# Fitting a helical minibinder to CheW

How can a helix cover exposed hydrocarbon while also accommodating the charges and backbone groups around it? That is the problem at this site on the chemotaxis protein CheW from Vampirovibrio, where isoleucine, leucine and valine lie among arginines, a lysine and acidic residues.

Target sequence: MASRSFATFLLNEQHYGIEILLIREINRQLEMTPIPHAADYIRGLLNLRGQIVTILDLNKRLGLKDTQLSERSHNIILKTDQELQNINNELVTAPDKVGFLVDDIQDVLIVSEEDIEFPPANLGKVDGQFLSGVIKQDNKLVAILSVEKLLRQVAFS

Starting binder, 90 residues: NEAARLLEIGRRYAPMILKFLKENGLEVETVAKNEKLRRKYAEEILQQVVVKLHRDGLEGSFADYTDDQKVEALRTILPGVVEVARKLRQ

Modelled complex:
């Protein structure tokens, strides 16, 4: 059995996580260029040292209440599929540069594979198709997101 | 360019991480022999440090943090790694 490590964060006061290996970097650059006519969950474009990154508002992507930016808001920038090839060929994101806007960064979560339960069909308003697992720890439920499914059907143009 | 930076960071801090794991009763010989596994674990620990320090309110990338900040973050994180590793050995 292998250990699994997750970066965790808040969306509308609920705990979520993604595989930590998917992360390229984290920042608080919250000013972005809007994209006309993009889906409402696309926050905009971030210029990260000359590289253009599309930022998704995860609250909106999951159908949750709109997020007000605060000093605790963060962008989690993902590795591309190409960057993942040299690390873990089973992990999938996207060919394009993408990041997630989240409400707040939380603790790293390190568990054994056996501690990850199958997700329910729904978790509150969140469709279970976007979940890859759930972890119960310290009287908290942490919903693990399927980044691959979050990024499916997203038009990167 | 990013891959080269990650390799240098890994080489600089991998001995400290391996020493800490060994001091806590974990055999690291298999990881030390496998470059792909070393790279994977170095990347995981690097991102765990970054997440922890952002959780603590310190903006930056791994390279921006001081050695003292990195070491303190590792001391917070590595006991959890050791605990999970011990469970997997049973």
């Amino acid at each position: 059995m292998a250990s699994r490590s997750f970066a965790t964060f808040l969306l509308n006061e609920q705990h979520y996580g993604i595989e930590i290996l998917l992360i390229r970097e984290i920042n608080r650059q919250l000013e972005m260029t809007p994209i006309p006519h993009a889906a409402d969950y696309i926050r905009g474009l971030l210029n990260l040292r000359g590289q253009i990154v599309t930022i998704l508002d995860l609250n909106k992507r999951l159908g949750l209440k709109d997020t007000q930016l605060s000093e605790r808001s963060h962008n989690i920038i993902l590795k591309t599929d190409q960057e993942l090839q040299n690390i873990n060929n089973e992990l999938v994101t996207a060919p394009d540069k993408v990041g997630f806007l989240v409400d707040d960064i939380q603790d790293v979560l390190i568990v054994s594979e056996e501690d990850i339960e199958f997700p329910p069909a729904n978790l509150g308003k969140v469709d279970g198709q976007f979940l890859s697992g759930v972890i119960k720890q310290d009287n908290k439920l942490v919903a693990i997101l399927s980044v691959e499914k979050l990024l499916r059907q997203v038009a990167f143009s | 360019n990013e891959a080269a930076r990650l390799l240098e960071i890994g080489r600089r801090y991998a001995p400290m991480i391996l020493k800490f794991l060994k001091e806590n009763g974990l055999e690291v010989e298999t990881v030390a022999k496998n470059e792909k596994l070393r790279r994977k674990y170095a990347e995981e620990i690097l991102q765990q440090v970054v997440v922890k320090l952002h959780r603590d309110g310190l903006e930056g990338s791994f390279a921006d943090y001081t050695d003292d900040q990195k070491v303190e973050a590792l001391r917070t994180i590595l006991p959890g790694v050791v605990e999970v590793a011990r469970k997997l050995r049973q």

All structures and binding effects here come from computation, not experiment. Each variant is compared with its parent, the best design up to that point. Changed positions always belong to the binder, and the residues they touch belong to the target.

## Helix 3 and its neighbours

Q: What follows from E to Y at position 2 with V to E at position 51? E2 has no lasting target contact, while V51 rests against A7, I20 and V108.

A: The variant ranks far worse, and no reliable bound arrangement emerges. Burying a carboxylate among nonpolar side chains is a plausible cause, though the changes are not tested separately.

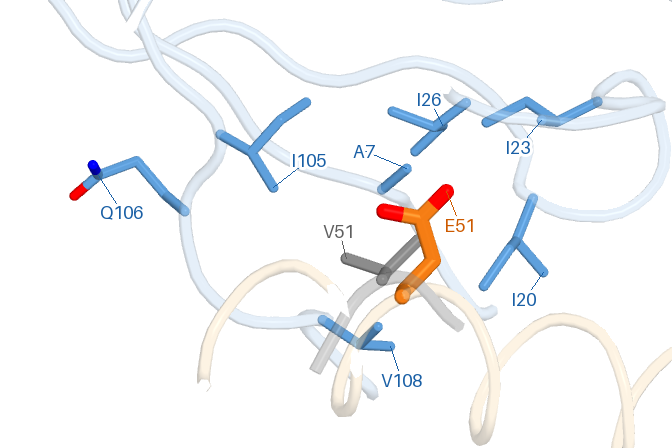
V to E at position 51 near target A7, I20 and V108, with the old side chain gray, the new one orange and target residues blue. Throughout, dashed lines are the polar contacts of just the one model drawn; the text follows the consensus of the predictions, so the two can differ.

Q: How does E to H at position 43 fare with L to A at position 88? E43 touches L21 and I87 and forms a salt bridge with K79; L88 leans on M1, A2 and S112.

A: It scores far below the parent, and its placement on CheW is uncertain. Histidine lacks the negative charge that suits K79, and alanine offers less surface than leucine, so either loss could matter.

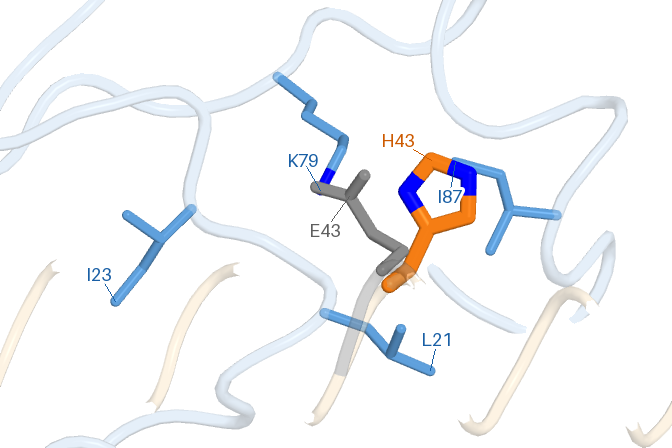
E to H at position 43, with target L21, K79 and I87.

Q: What about H to N at position 54 and V to I at position 82? H54 hydrogen-bonds to the backbone of I26 and lies against I26 and H74; V82 makes no consistent contact.

A: Binding is predicted to be much weaker, with no trustworthy model of the complex. Asparagine may be too small to replace the ring, but a disturbance from position 82 cannot be excluded.

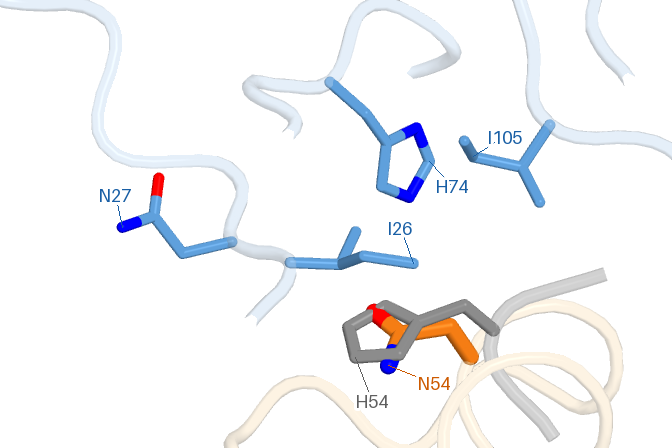
H to N at position 54, with target I26, H74 and I105.

Q: What does Q to M at position 48 do? Q48 hydrogen-bonds to S5 and touches I20 and V108.

A: The modelled interface improves greatly, and this variant becomes the parent. M48 gives up the hydrogen bond, keeps I20 and V108, and reaches I110. A nonpolar side chain probably suits this greasy patch better than an amide, which is costly to strip of water.

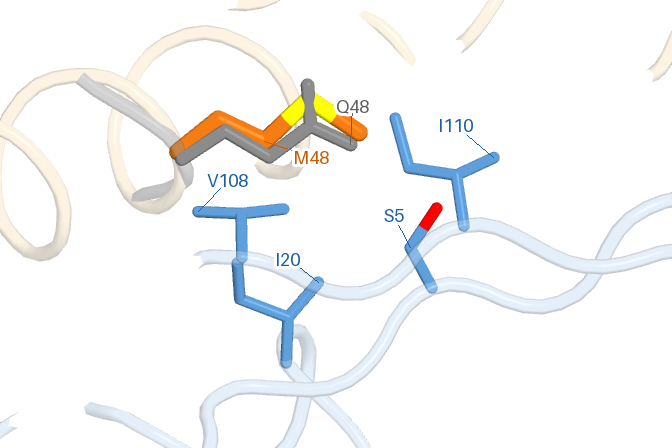
Q to M at position 48, with target S5, I20, V108 and I110.

## Polar side chains on helices 1 and 3

Q: What is the effect of E to M at position 23, a helix 1 residue with no regular target partner?

A: The variant ranks about level with the parent, which stays. M23 only grazes M1, A2 and S3, probably burying too little to matter.

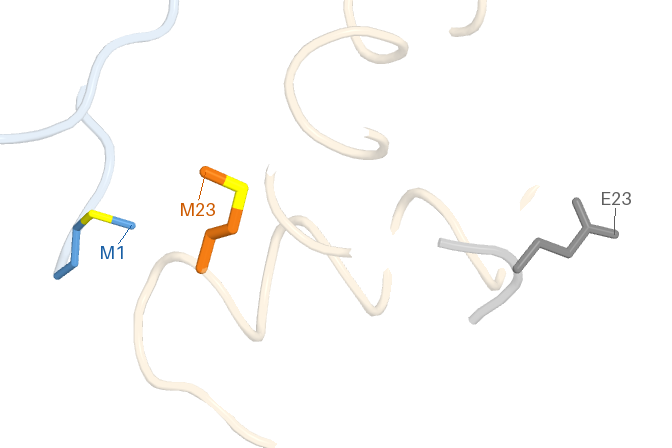
E to M at position 23 near target M1, with the old binder overlaid on the new pose.

Q: And Q to L at position 47? Q47 touches I20 and I23 and hydrogen-bonds to the backbone of I23 and R24.

A: Predicted binding hardly moves, and the change is not kept. L47 contacts I20, L21 and I23, so added nonpolar contact may offset the lost hydrogen bonds.

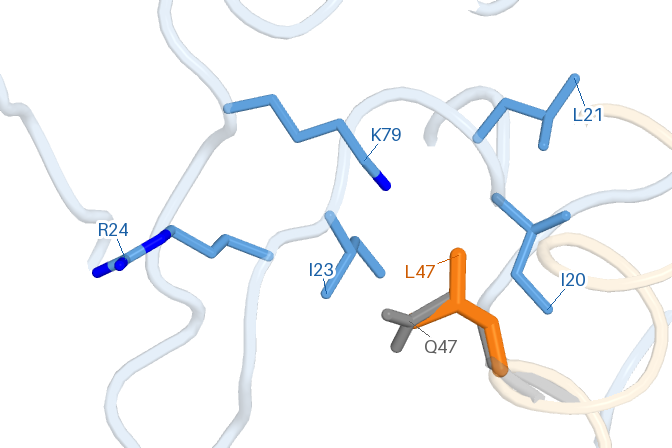
Q to L at position 47, with target I20, L21, I23 and R24.

Q: How does R to Y at position 55 compare? R55 forms a salt bridge with D107, lies along I105 and Q106, and makes a backbone hydrogen bond with R72.

A: It scores much like the parent and is set aside. Y55 covers I105, Q106 and D107, suggesting that a broad ring can substitute for the charge pair.

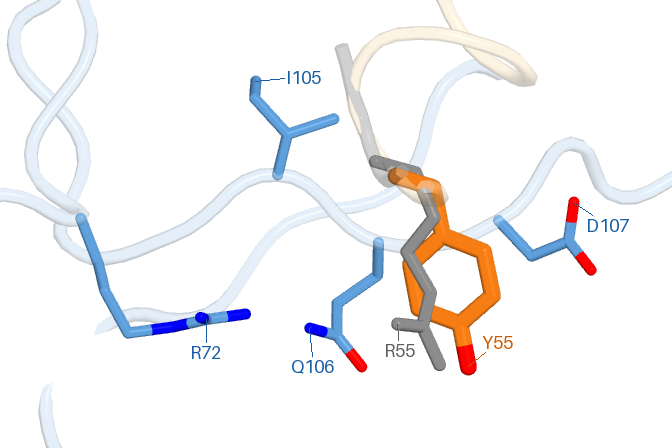
R to Y at position 55, with target R72, I105, Q106 and D107.

Q: What comes of K to E at position 40 with E to D at position 43? Both original residues touch L21 and I87, and E43 also pairs with K79.

A: The modelled interface deteriorates, so the parent stands. E40 keeps its contacts and adds a hydrogen bond to N88. D43 retains the salt bridge but no longer reaches I87, and the binder's helix 4 loses contact with M1, V111 and S112. The shorter acid may fit less well, although the charge reversal at position 40 could also be responsible.

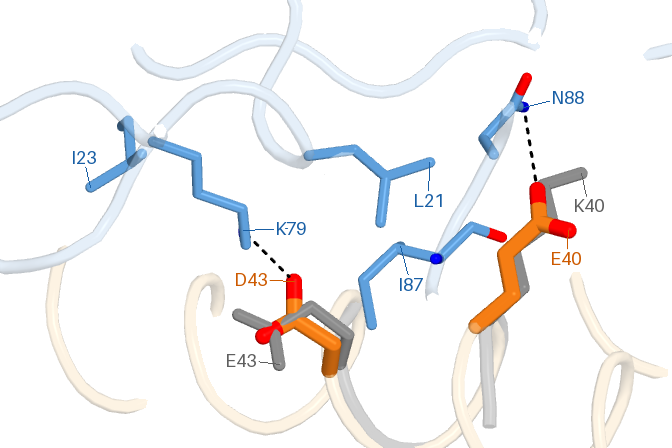
K to E at position 40 and E to D at position 43, with target L21, K79, I87 and N88.

## The helices around the target's V108 and I110

Q: Where do K to N at position 52 and V to I at position 84 lead? K52 just brushes V108, while V84, on helix 4, meets S3, I110, V111 and S112.

A: This variant is predicted to bind much more tightly and becomes the parent. N52 still only brushes V108, and I84 has no persistent contact. The binder shifts, bringing helix 1 onto the target: its M16 meets V108, and its K19 and E23 meet I110. That new seating may explain the gain, but neither change can be credited alone.

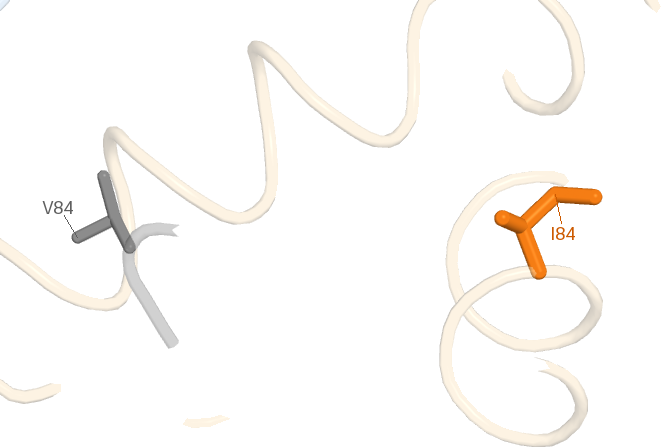
V to I at position 84, with the old binder overlaid on the new pose and no target residue near enough to draw.

Q: What happens with F to L at position 20 and M to V at position 48? F20 touches I110; M48 touches I20, V108 and I110.

A: The ranking is essentially unchanged, and neither is carried forward. L20 keeps I110, while V48 keeps only I20 and V108. The binder's M16 now reaches I110, perhaps compensating.

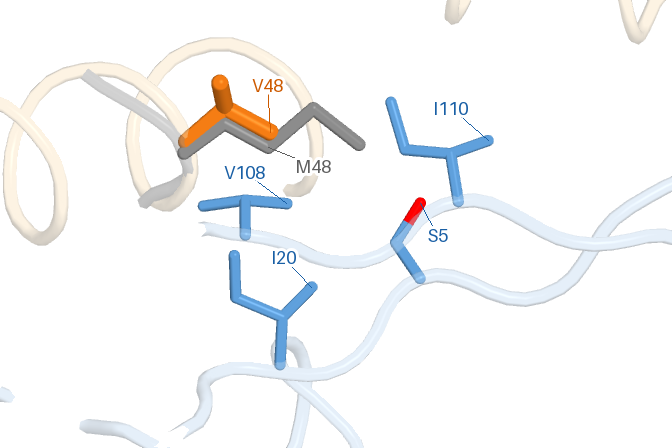
M to V at position 48, with target S5, I20, V108 and I110.

## The loop after helix 3 and the helix's middle

Q: What does E to A at position 59 do, given that E59 forms a salt bridge with R28?

A: The modelled interface holds steady, and the parent is retained. A59 loses hold of the target, so this charge pair probably contributes little, as is common where water competes.

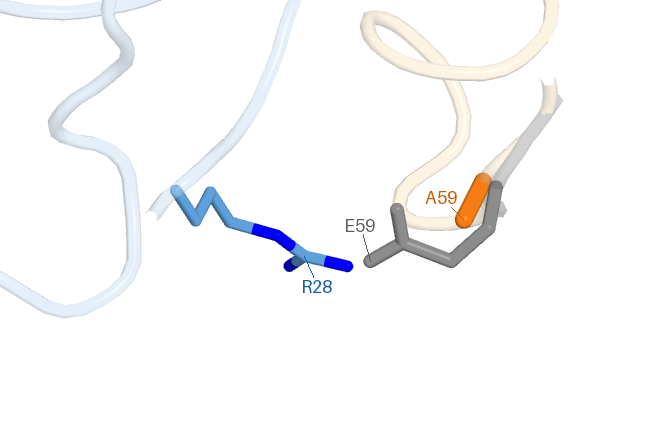
E to A at position 59, with target R28.

Q: How do Q to L at position 47 and M to F at position 48 behave together? Q47 bonds to the backbone of I23 and R24, and M48 covers I20, V108 and I110.

A: The variant scores on a par with the parent and is not adopted. L47 again trades hydrogen bonds for L21, while F48 keeps methionine's partners and adds S5. The patch seems to have room for a ring, without an evident benefit.

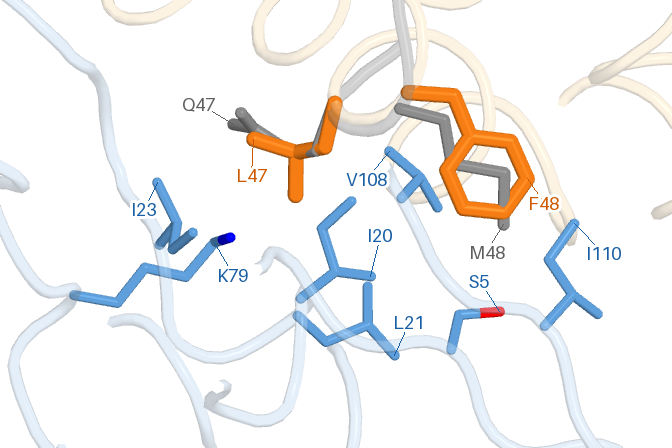
Q to L at position 47 and M to F at position 48, with target S5, I20, L21, I23, V108 and I110.

Q: What of M to I at position 48 with D to E at position 64? M48 sits on the same nonpolar patch, and D64 forms salt bridges with R24 and R49.

A: No clear difference in binding is predicted, so the parent remains. I48 touches I20 and V108, leaving I110 to the binder's helix 1. E64 keeps its salt bridges and rests on R49 but approaches the like-charged E25, effects that may cancel.

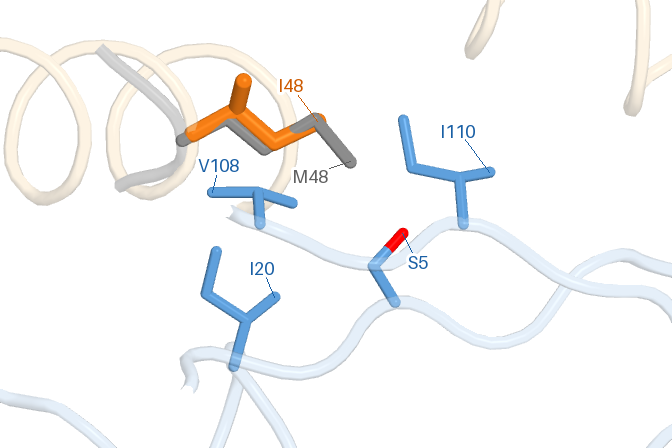
M to I at position 48, with target S5, I20, V108 and I110.

## Helix 1 and the loop beyond it

Q: What results from R to K at position 12 with E to K at position 23? R12 has no stable target contact, and E23 now lies against I110.

A: It ranks alongside the parent, which is kept. K12 stays uninvolved. K23 touches S3, I110 and V111 and hydrogen-bonds to S112, but the binder's K19 leaves I110, possibly making an even trade.

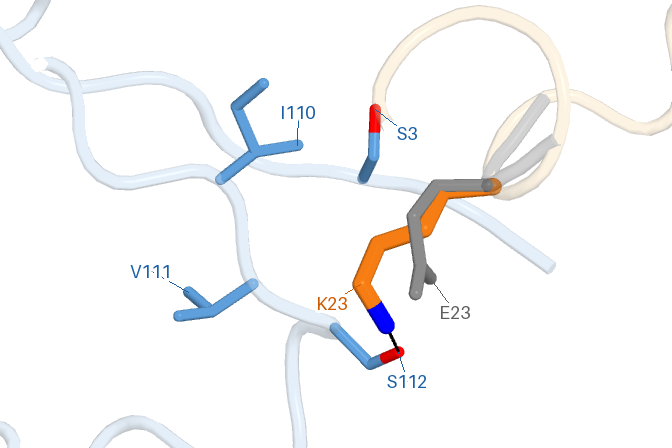
E to K at position 23, with target S3, I110, V111 and S112.

Q: And G to S at position 25, a loop residue that does not consistently meet the target?

A: The variant scores about the same and is not taken up. S25 also makes no lasting contact, which likely explains the indifference.

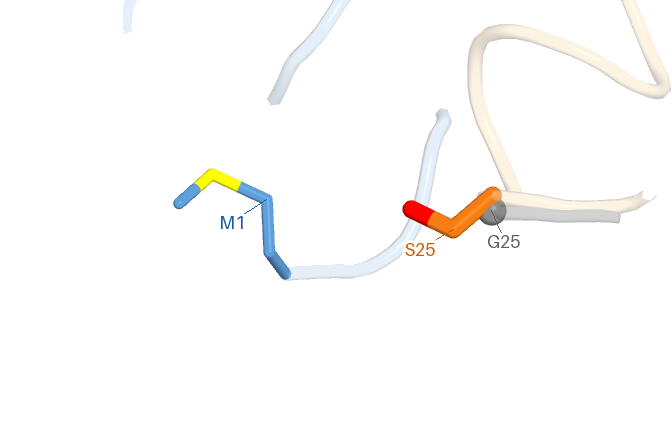
G to S at position 25, with target M1.

## The whole interface

The best design carries Q to M at position 48, K to N at position 52 and V to I at position 84. It ranks far better than the start, with a confidently modelled interface.

Final binder: NEAARLLEIGRRYAPMILKFLKENGLEVETVAKNEKLRRKYAEEILQMVVVNLHRDGLEGSFADYTDDQKVEALRTILPGVVEIARKLRQ

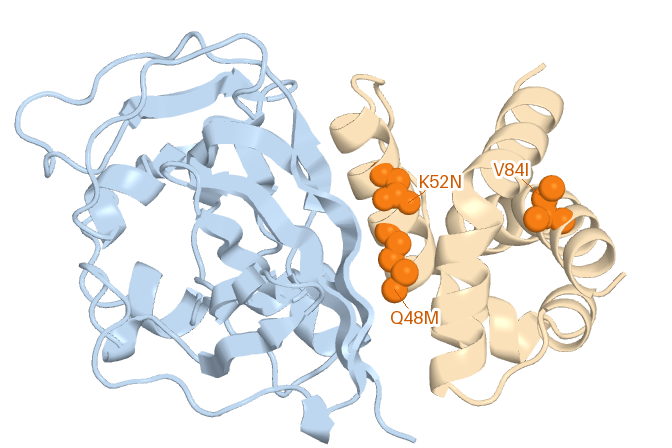
The final complex, with the target pale blue, the binder pale orange and side chains that differ from the start as orange spheres.

The predictions favor nonpolar cover for the target's A7, I20, V108 and I110, supplied by the binder's V51 and M48, with M16 and F20 joining from helix 1. At position 48, nonpolar character seems to matter more than shape: methionine clearly beats glutamine, and variants with valine, isoleucine or phenylalanine match it. The pairing of N52 and I84 is favored too, apparently by reseating the binder.

Around this core, the models support keeping binder E43 against target K79 and I87, and binder H54 against target I26. Binder positions 47 and 55 accept leucine and tyrosine in place of their polar residues, and the salt bridge from position 59 appears dispensable. Charge at position 51, histidine or aspartate at 43, and asparagine at 54 are best avoided, although each of those warnings rests on a variant that also carries another change.